# Nanobody Design Against a Cupin Domain-Containing Protein

The target is a cupin domain-containing protein from Chloroflexota.

Target sequence: MQAFGDYTVVSHHEFPECSLRVLRLEPGQEVAPHYHAHCAQSYLALDGSVEVRVGEVRTVLAPGQAQRVPTGQVHGIRPVGGPATVLSVSVPPLRADDHFPIGAATGEVVSRE

Starting nanobody, numbered sequentially along the chain: QVQLVESGGGSVQAGGSLRLSCAASGSISDLLEVGWFRQAPGKEREGVAALVILGKYPYYANSVKGRFTVSLDNAKNTVYLQMNSLKPEDTALYYCAAIGKDDTGRSGPNYFHYWGQGTQVTVSA

This is the structural model for those sequences.
Amino acid sequence: MQAFGDYTVVSHHEFPECSLRVLRLEPGQEVAPHYHAHCAQSYLALDGSVEVRVGEVRTVLAPGQAQRVPTGQVHGIRPVGGPATVLSVSVPPLRADDHFPIGAATGEVVSRE
Amino acid sequence: QVQLVESGGGSVQAGGSLRLSCAASGSISDLLEVGWFRQAPGKEREGVAALVILGKYPYYANSVKGRFTVSLDNAKNTVYLQMNSLKPEDTALYYCAAIGKDDTGRSGPNYFHYWGQGTQVTVSA
Repeated sequence: MQAFGDYTVVSHHEFPECSLRVLRLEPGQEVAPHYHAHCAQSYLALDGSVEVRVGEVRTVLAPGQAQRVPTGQVHGIRPVGGPATVLSVSVPPLRADDHFPIGAATGEVVSRE
Repeated sequence: QVQLVESGGGSVQAGGSLRLSCAASGSISDLLEVGWFRQAPGKEREGVAALVILGKYPYYANSVKGRFTVSLDNAKNTVYLQMNSLKPEDTALYYCAAIGKDDTGRSGPNYFHYWGQGTQVTVSA
């Protein structure tokens, strides 16, 4: 069980202002609940639909729709109704050490189901 | 660079309640997480609850879920652990600990760098 879930990073692009990631999620996969201390993120569905959780709020994104995740907010993503592809935009760029899973103190991965 | 001081420990009968406090010396907004850990004699220290500070997101060990609640008072720079329906197996020395935002070097997720001295909780049958 991975701390950040099971998904594919299709691509990662780094620019001075932001970073872009394209993520692929097959049914049963997820981006597990986590947070970032230094960046804010926006997720945009590219293909298929995803449910994005930000804190306690759940929003389903159809292709072309987006959801912002403020810095520090716990969030996760799962596909809905089939596989999905999402774009993640991080401002400023996502640092390699700016990923914090939920459950560090207790040693348990938190499920919001 | 952050000092943590626990208080609120004591002795109670099973079924009782206690509220522990974890006061921080610096700004609590400079912390990523504040966690509560406990250690009973002869056992390993275990995490029981934590709060992600910026997002105000609490999480719990299965053994305390539904009985313990973590909360934050920003004005007092204090995180609380409300412990209800206490059981004898909750008897332990309770510590608060924190992950710092800028002091951790950002190496690896999920480790706690600052620790308090502990406060004793004793639950009698």

All structures and binding effects described here are computed predictions that experiments would have to confirm.

## Step 1: Tyr59→Val

Binder Tyr59, in CDR2, packs against target Ile102, Gly103, Ala105 and Thr106 and hydrogen-bonds to the backbone of Ala104 and Ala105. With valine in its place, predicted binding is reduced. Val59 touches target Ile102, Thr106 and Glu108 but makes neither hydrogen bond, and a new salt bridge from binder Lys65 to target Glu108 does not compensate. Tyrosine's reach and hydroxyl group probably both matter. The starting design remains the parent sequence.

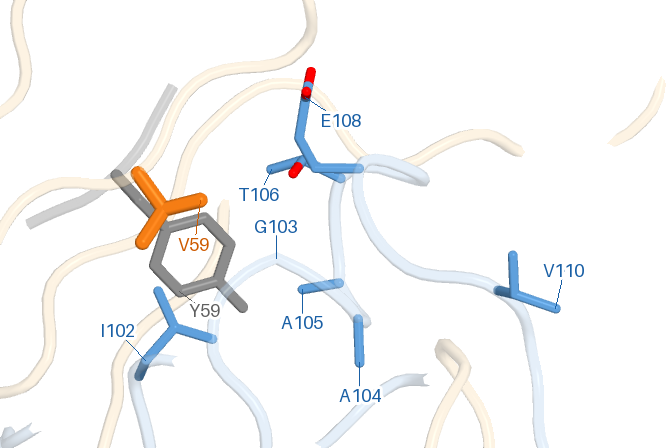
Tyr59→Val beside target Ile102 to Thr106 and Glu108, with the old side chain gray, the new one orange and target residues blue. Only one of the repeated predictions is pictured each time, with dashes for its possible hydrogen bonds; the text counts only contacts that most of the models share.

## Step 2: Tyr59→Gly/Arg106→Tyr/Pro109→Tyr

This step pairs another change at Tyr59 with two in CDR3, where binder Arg106 rests against target Asp97 and binder Pro109 has no steady contact. The variant is far less likely to bind, by the model, and is discarded. No reliable complex emerges. Losing the Tyr59 side chain is a plausible cause, although the three effects cannot be separated.

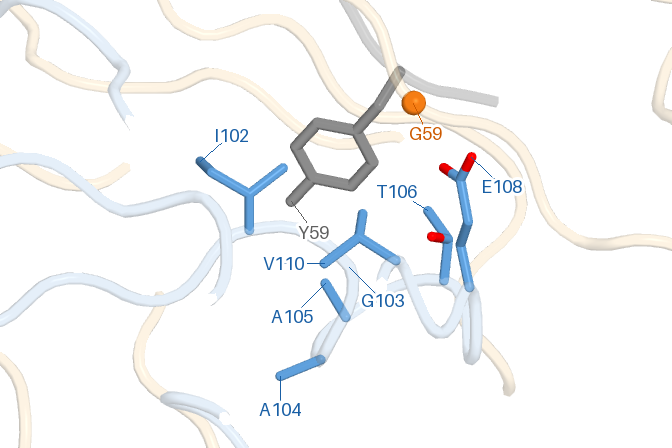
Tyr59→Gly beside target Ile102 to Thr106, Glu108 and Val110.

## Step 3: Ile99→Arg

Binder Ile99, in CDR3, has no consistent contact with the target. Replacing it with arginine is expected to enhance affinity, and the variant becomes the parent sequence. Arg99 only grazes target Phe100, while binder Phe112 loses its contact with target Ala104, so the contacts do not explain the gain.

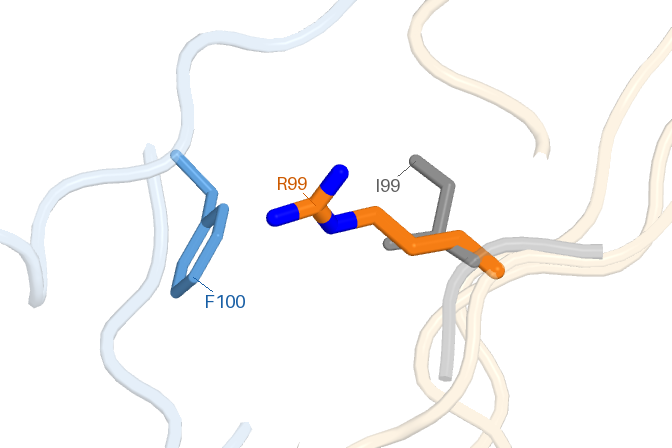
Ile99→Arg beside target Phe100.

## Step 4: Val52→Tyr

In CDR2, binder Val52 packs against target Tyr35 and Val74. Tyrosine here greatly reduces predicted binding and is not kept. The model cannot place the variant with confidence, probably because a hydrophobic space that suits valine is too small for an aromatic ring.

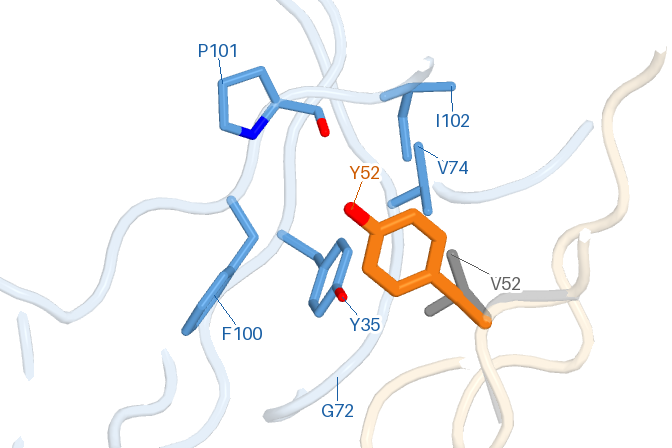
Val52→Tyr, overlaid on the parent's pose, near target Tyr35, Val74 and Ile102.

## Step 5: Phe112→His

Binder Phe112, in CDR3, lies against Ala105 in a short target helix. The histidine variant is less likely to bind, by the model, so phenylalanine stays. His112 makes no steady contact, although binder Thr104 and Gly105 gain contacts with target Asp97. A smaller, more polar ring is probably a poorer partner for alanine's methyl group.

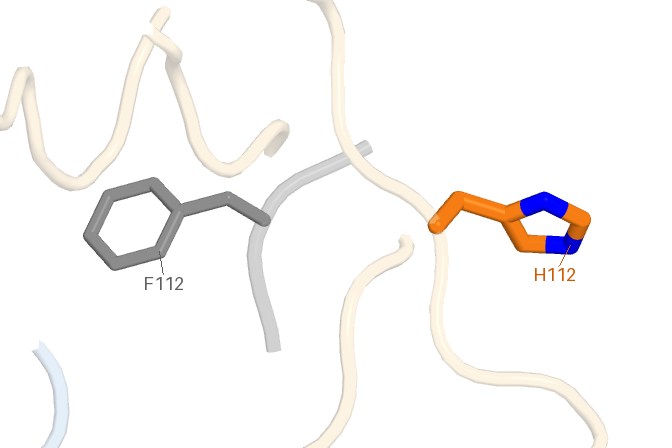
Phe112→His, with the old binder overlaid on the new pose and no target residue close enough to draw.

## Step 6: Phe112→Trp

The same phenylalanine, packed against target Ala105, now gives way to a larger ring. This substitution is expected to reduce affinity and is dropped. Trp112 keeps the contact, but neighboring binder Tyr111 loses its packing against target Ala104. Together with step 5, this suggests that the site favors both the size and the nonpolar character of phenylalanine.

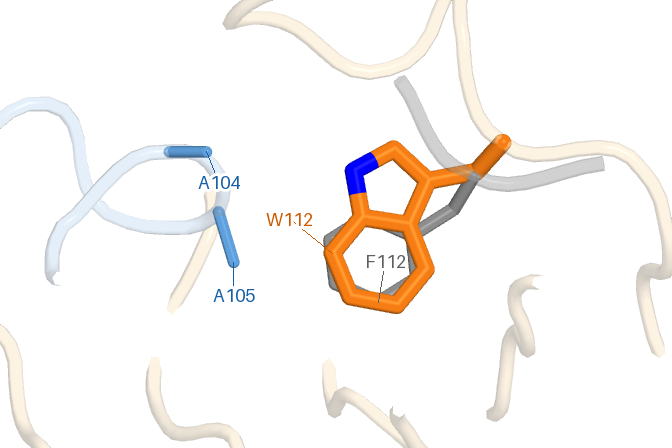
Phe112→Trp beside target Ala104 and Ala105.

## Step 7: Arg106→Ile

In the parent sequence, binder Arg106 hydrogen-bonds to the backbone of target His99 and packs against Phe100. With isoleucine, predicted binding is essentially unchanged, and the parent is retained. Ile106 touches target Phe4 instead, and binder Glu33 loses its packing against target Tyr35. The new hydrophobic contact may offset the losses, or this position may contribute little.

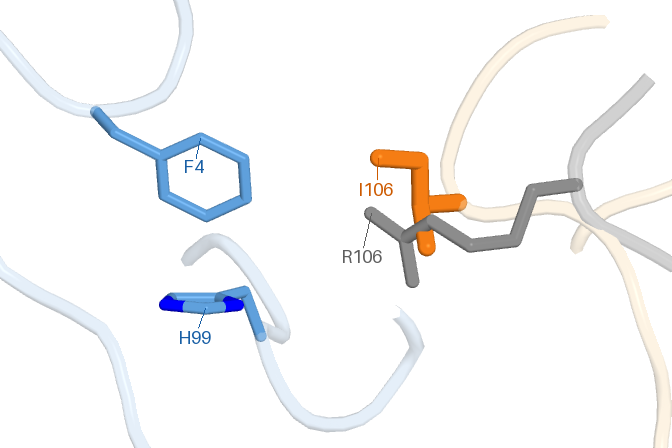
Arg106→Ile near target Phe4 and His99, with the old binder overlaid on the new pose.

## Step 8: Gly55→Asn

Binder Gly55, in CDR2, forms a backbone-to-backbone hydrogen bond with target Gly72. Asparagine reduces predicted binding and is not carried forward. Asn55 hydrogen-bonds to target Gln73 and packs against Gln73 and Val74, but the backbone bond is gone. Glycine may allow a loop shape or a close approach that a side chain hinders.

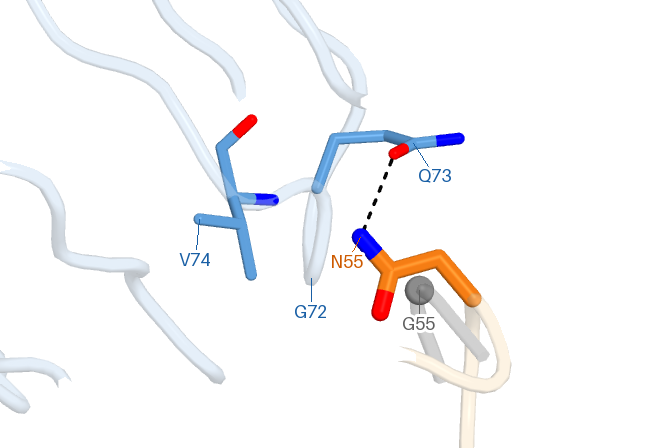
Gly55→Asn beside target Gly72, Gln73 and Val74.

## Step 9: Ala50→Arg

Binder Ala50, in CDR2, makes only marginal contact with target Ala105. With arginine there, the nanobody is much less likely to bind, by the model, and the parent sequence stands. No dependable pose is found. Light contact need not mean spare room, and the long side chain probably crowds the interface.

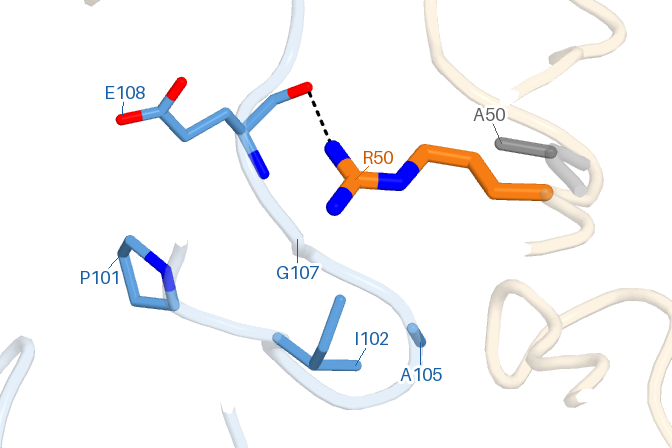
Ala50→Arg near target Pro101, Ile102, Ala105 and Glu108.

## Step 10: Leu32→Val/Pro109→Glu/His113→Arg

Binder Leu32, in CDR1, packs against target Phe100, whereas binder Pro109 and His113, in CDR3, make no steady contact. Predicted binding is improved, and this variant becomes the parent sequence. Val32 packs against target Tyr35, while Glu109 and Arg113 still lack steady contacts. Elsewhere, binder Lys101 now packs against target His38, and binder Asp102 hydrogen-bonds to it. The loops may settle more favorably, but no single substitution can be credited.

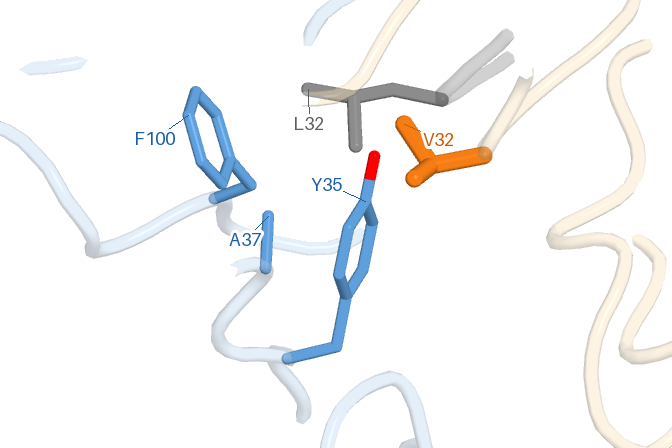
Leu32→Val near target Tyr35, Ala37 and Phe100.

## Step 11: Gly55→Asp

Binder Gly55, which now only brushes target Gln73, is replaced by aspartate. The substitution is expected to reduce affinity sharply and is rejected. The model finds no convincing complex. As with asparagine, a side chain probably disturbs the loop, and a negative charge may add a further cost.

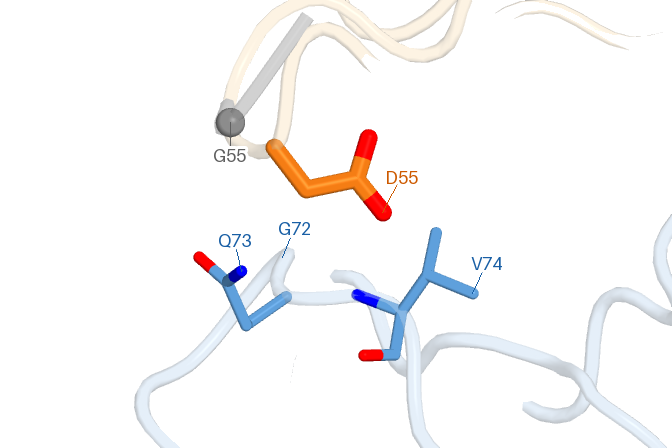
Gly55→Asp, overlaid on the parent's pose, near target Gly72, Gln73 and Val74.

## Step 12: Val32→Leu/Ser107→Gly/Gly108→Pro

Binder Val32 packs against target Tyr35. In CDR3, binder Ser107 grazes target Ala104, and binder Gly108 shares a backbone hydrogen bond with that alanine. Changing all three greatly reduces predicted binding, so none is kept.

Leu32 touches target Ala37, while Gly107 and Pro108 have no steady contacts. Binder Asp102 loses its bond to target His38, and binder Tyr111 its packing against target Ala105. Proline is a plausible culprit because it restricts the backbone and lacks an amide hydrogen, but its effect is not isolated.

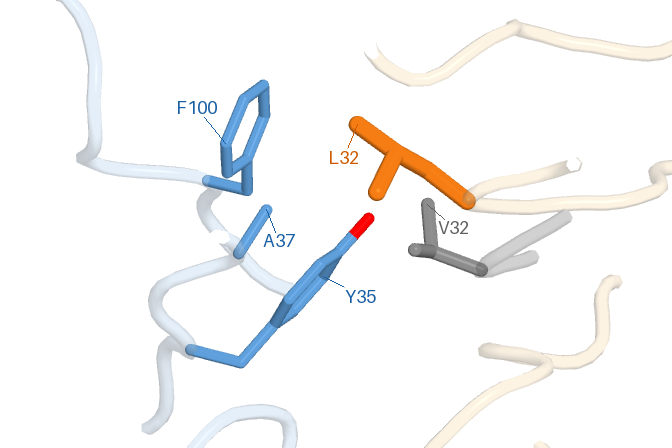
Val32→Leu near target Tyr35, Ala37 and Phe100.

## Step 13: Leu54→Asn

Binder Leu54, in CDR2, packs against target Gly72 and Gln73. The asparagine variant is more likely to bind, by the model, and becomes the parent sequence. Asn54 keeps both contacts and adds hydrogen bonds to target Gln73 and the backbone of Thr71. This target loop offers polar groups, which an amide of about leucine's length probably satisfies better than a hydrocarbon does.

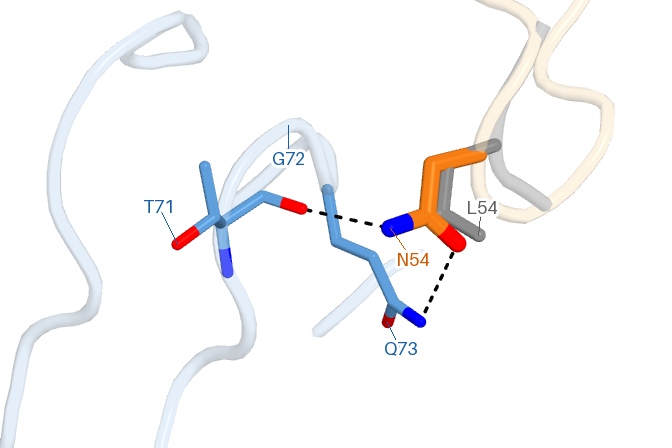
Leu54→Asn beside target Thr71, Gly72 and Gln73.

## Step 14: Glu33→Trp/Ala50→Trp/Asp102→Ser

Binder Glu33, in CDR1, hydrogen-bonds to target Tyr35, binder Ala50 lightly touches target Ala105, and binder Asp102 hydrogen-bonds to target His38. Predicted binding is greatly reduced, and the parent sequence is retained. The variant has no well-defined pose. It removes two hydrogen-bonding carboxylates and introduces two bulky rings, any of which could be responsible.

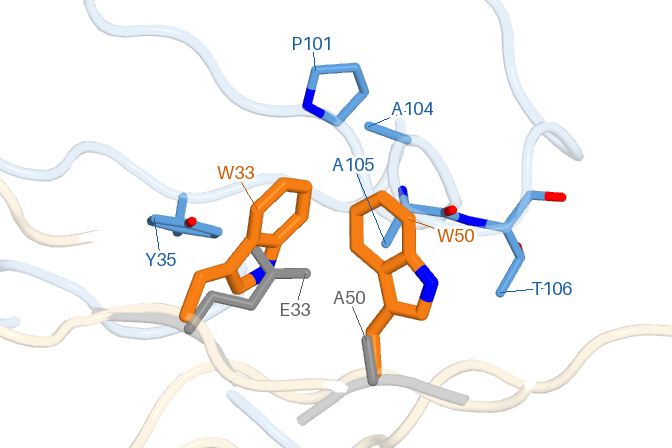
Glu33→Trp/Ala50→Trp, overlaid on the parent's pose, near target Tyr35, Pro101 and Ala104 to Thr106.

## Step 15: Ala50→Met

Here binder Ala50, still just touching target Ala105, is changed alone to a flexible, uncharged residue. Methionine is expected to reduce affinity severely, so alanine stays. Again the model gives no trustworthy complex. Arginine, methionine and the tryptophan-containing variant all fare similarly, which points to size more than charge as the problem.

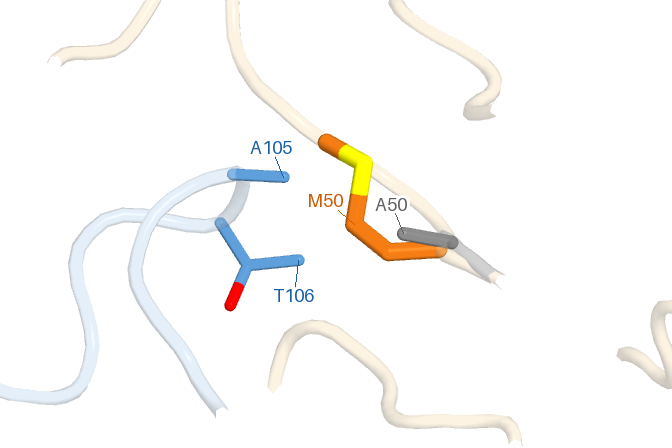
Ala50→Met, overlaid on the parent's pose, near target Ala105 and Thr106.

## Step 16: Gly105→Phe

Binder Gly105, in CDR3, makes glancing contact with target Phe100. The phenylalanine variant is far less likely to bind, by the model, and is set aside. The pose shifts, leaving Phe105 with only faint contacts to target Val9 and Arg21. Binder Asn54 loses its hold on target Gln73, and binder Asn62 loses a backbone hydrogen bond to target Glu108. The ring probably does not fit the original arrangement, so a local change costs distant contacts.

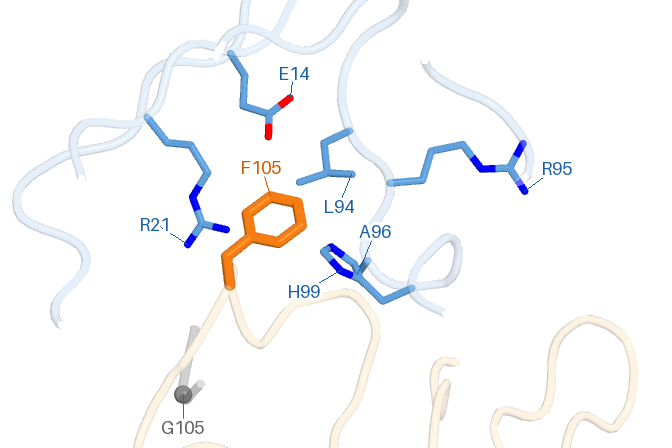
Gly105→Phe near target Glu14, Arg21, Arg95 and His99, with the old binder overlaid on the new pose.

## Step 17: Glu33→Gln

Binder Glu33 hydrogen-bonds to target Tyr35, and glutamine keeps its shape while removing its charge. Predicted binding is sharply reduced, and glutamate is retained. No pose can be assigned with confidence. A carboxylate accepts a hydrogen bond from a tyrosine hydroxyl more strongly than an amide does, which may explain why so small a change matters.

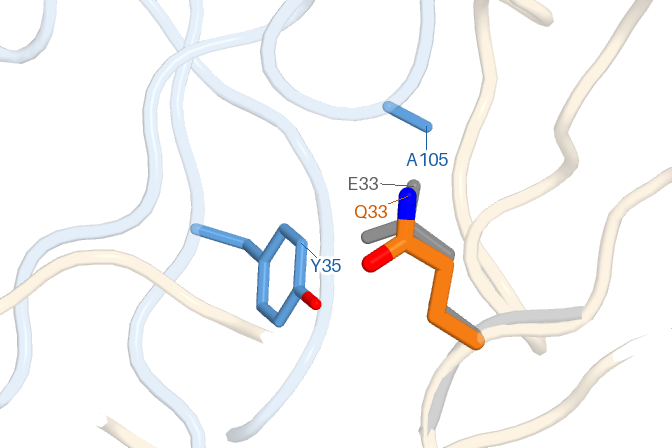
Glu33→Gln, overlaid on the parent's pose, near target Tyr35 and Ala105.

## Step 18: Tyr59→Glu

Binder Tyr59 still packs against target Ile102, Gly103, Ala105 and Thr106 and hydrogen-bonds to the Ala105 backbone. Glutamate is expected to reduce affinity greatly and is not adopted. The model yields no reliable pose. Like valine and glycine, glutamate lacks the ring and hydroxyl that appear to suit this patch, and it would also place a charge against a largely nonpolar surface.

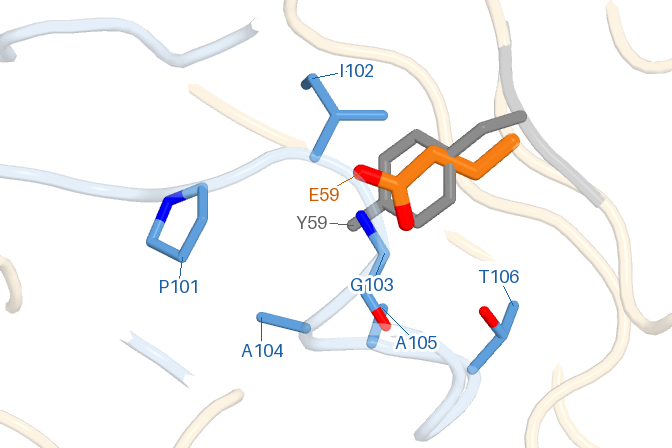
Tyr59→Glu, overlaid on the parent's pose, near target Pro101 to Thr106.

## The resulting design and what the predictions favor

The best design is the product of step 13 and carries Leu32→Val/Leu54→Asn/Ile99→Arg/Pro109→Glu/His113→Arg. Its interface is modelled with confidence, and it is far more likely to bind than the starting nanobody, by the model.

Final sequence: QVQLVESGGGSVQAGGSLRLSCAASGSISDLVEVGWFRQAPGKEREGVAALVINGKYPYYANSVKGRFTVSLDNAKNTVYLQMNSLKPEDTALYYCAARGKDDTGRSGENYFRYWGQGTQVTVSA

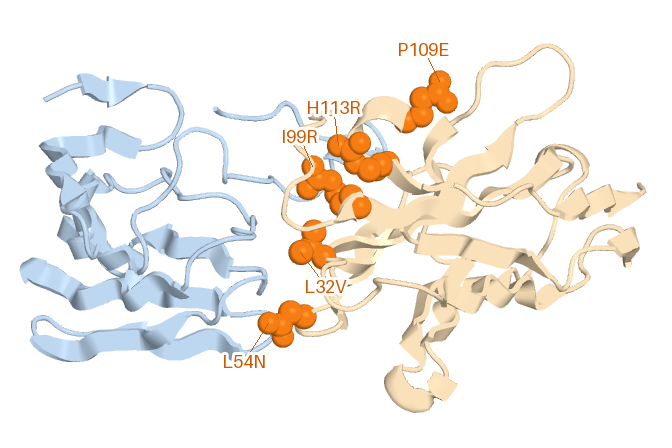
The final complex, with the target pale blue, the binder pale orange and side chains that differ from the start as orange spheres.

Along target Ile102 to Thr106, the predictions favor aromatic side chains of the right size: binder Tyr59 for packing and backbone hydrogen bonding, and Phe112 against target Ala105, with binder Tyr111 alongside. At target Tyr35, they favor a carboxylate from binder Glu33 and compact hydrophobic packing from Val52. At the target loop from Thr71 to Gln73, they favor an amide at binder position 54, followed by glycine.

In CDR3, arginine is preferred to isoleucine at position 99, and it packs against target Phe100 in the final model. Binder Lys101 and Asp102 engage target His38, and binder Gly108 bonds to the backbone of target Ala104, although none of these three is tested alone. Binder position 106 tolerates isoleucine as well as arginine.

The predictions argue against enlarging binder Ala50, Val52, Gly55 or Gly105, neutralizing Glu33, or replacing Tyr59 or Phe112. Small residues that scarcely touch this target are not necessarily openings for larger ones, since their small size may be what lets the other contacts form.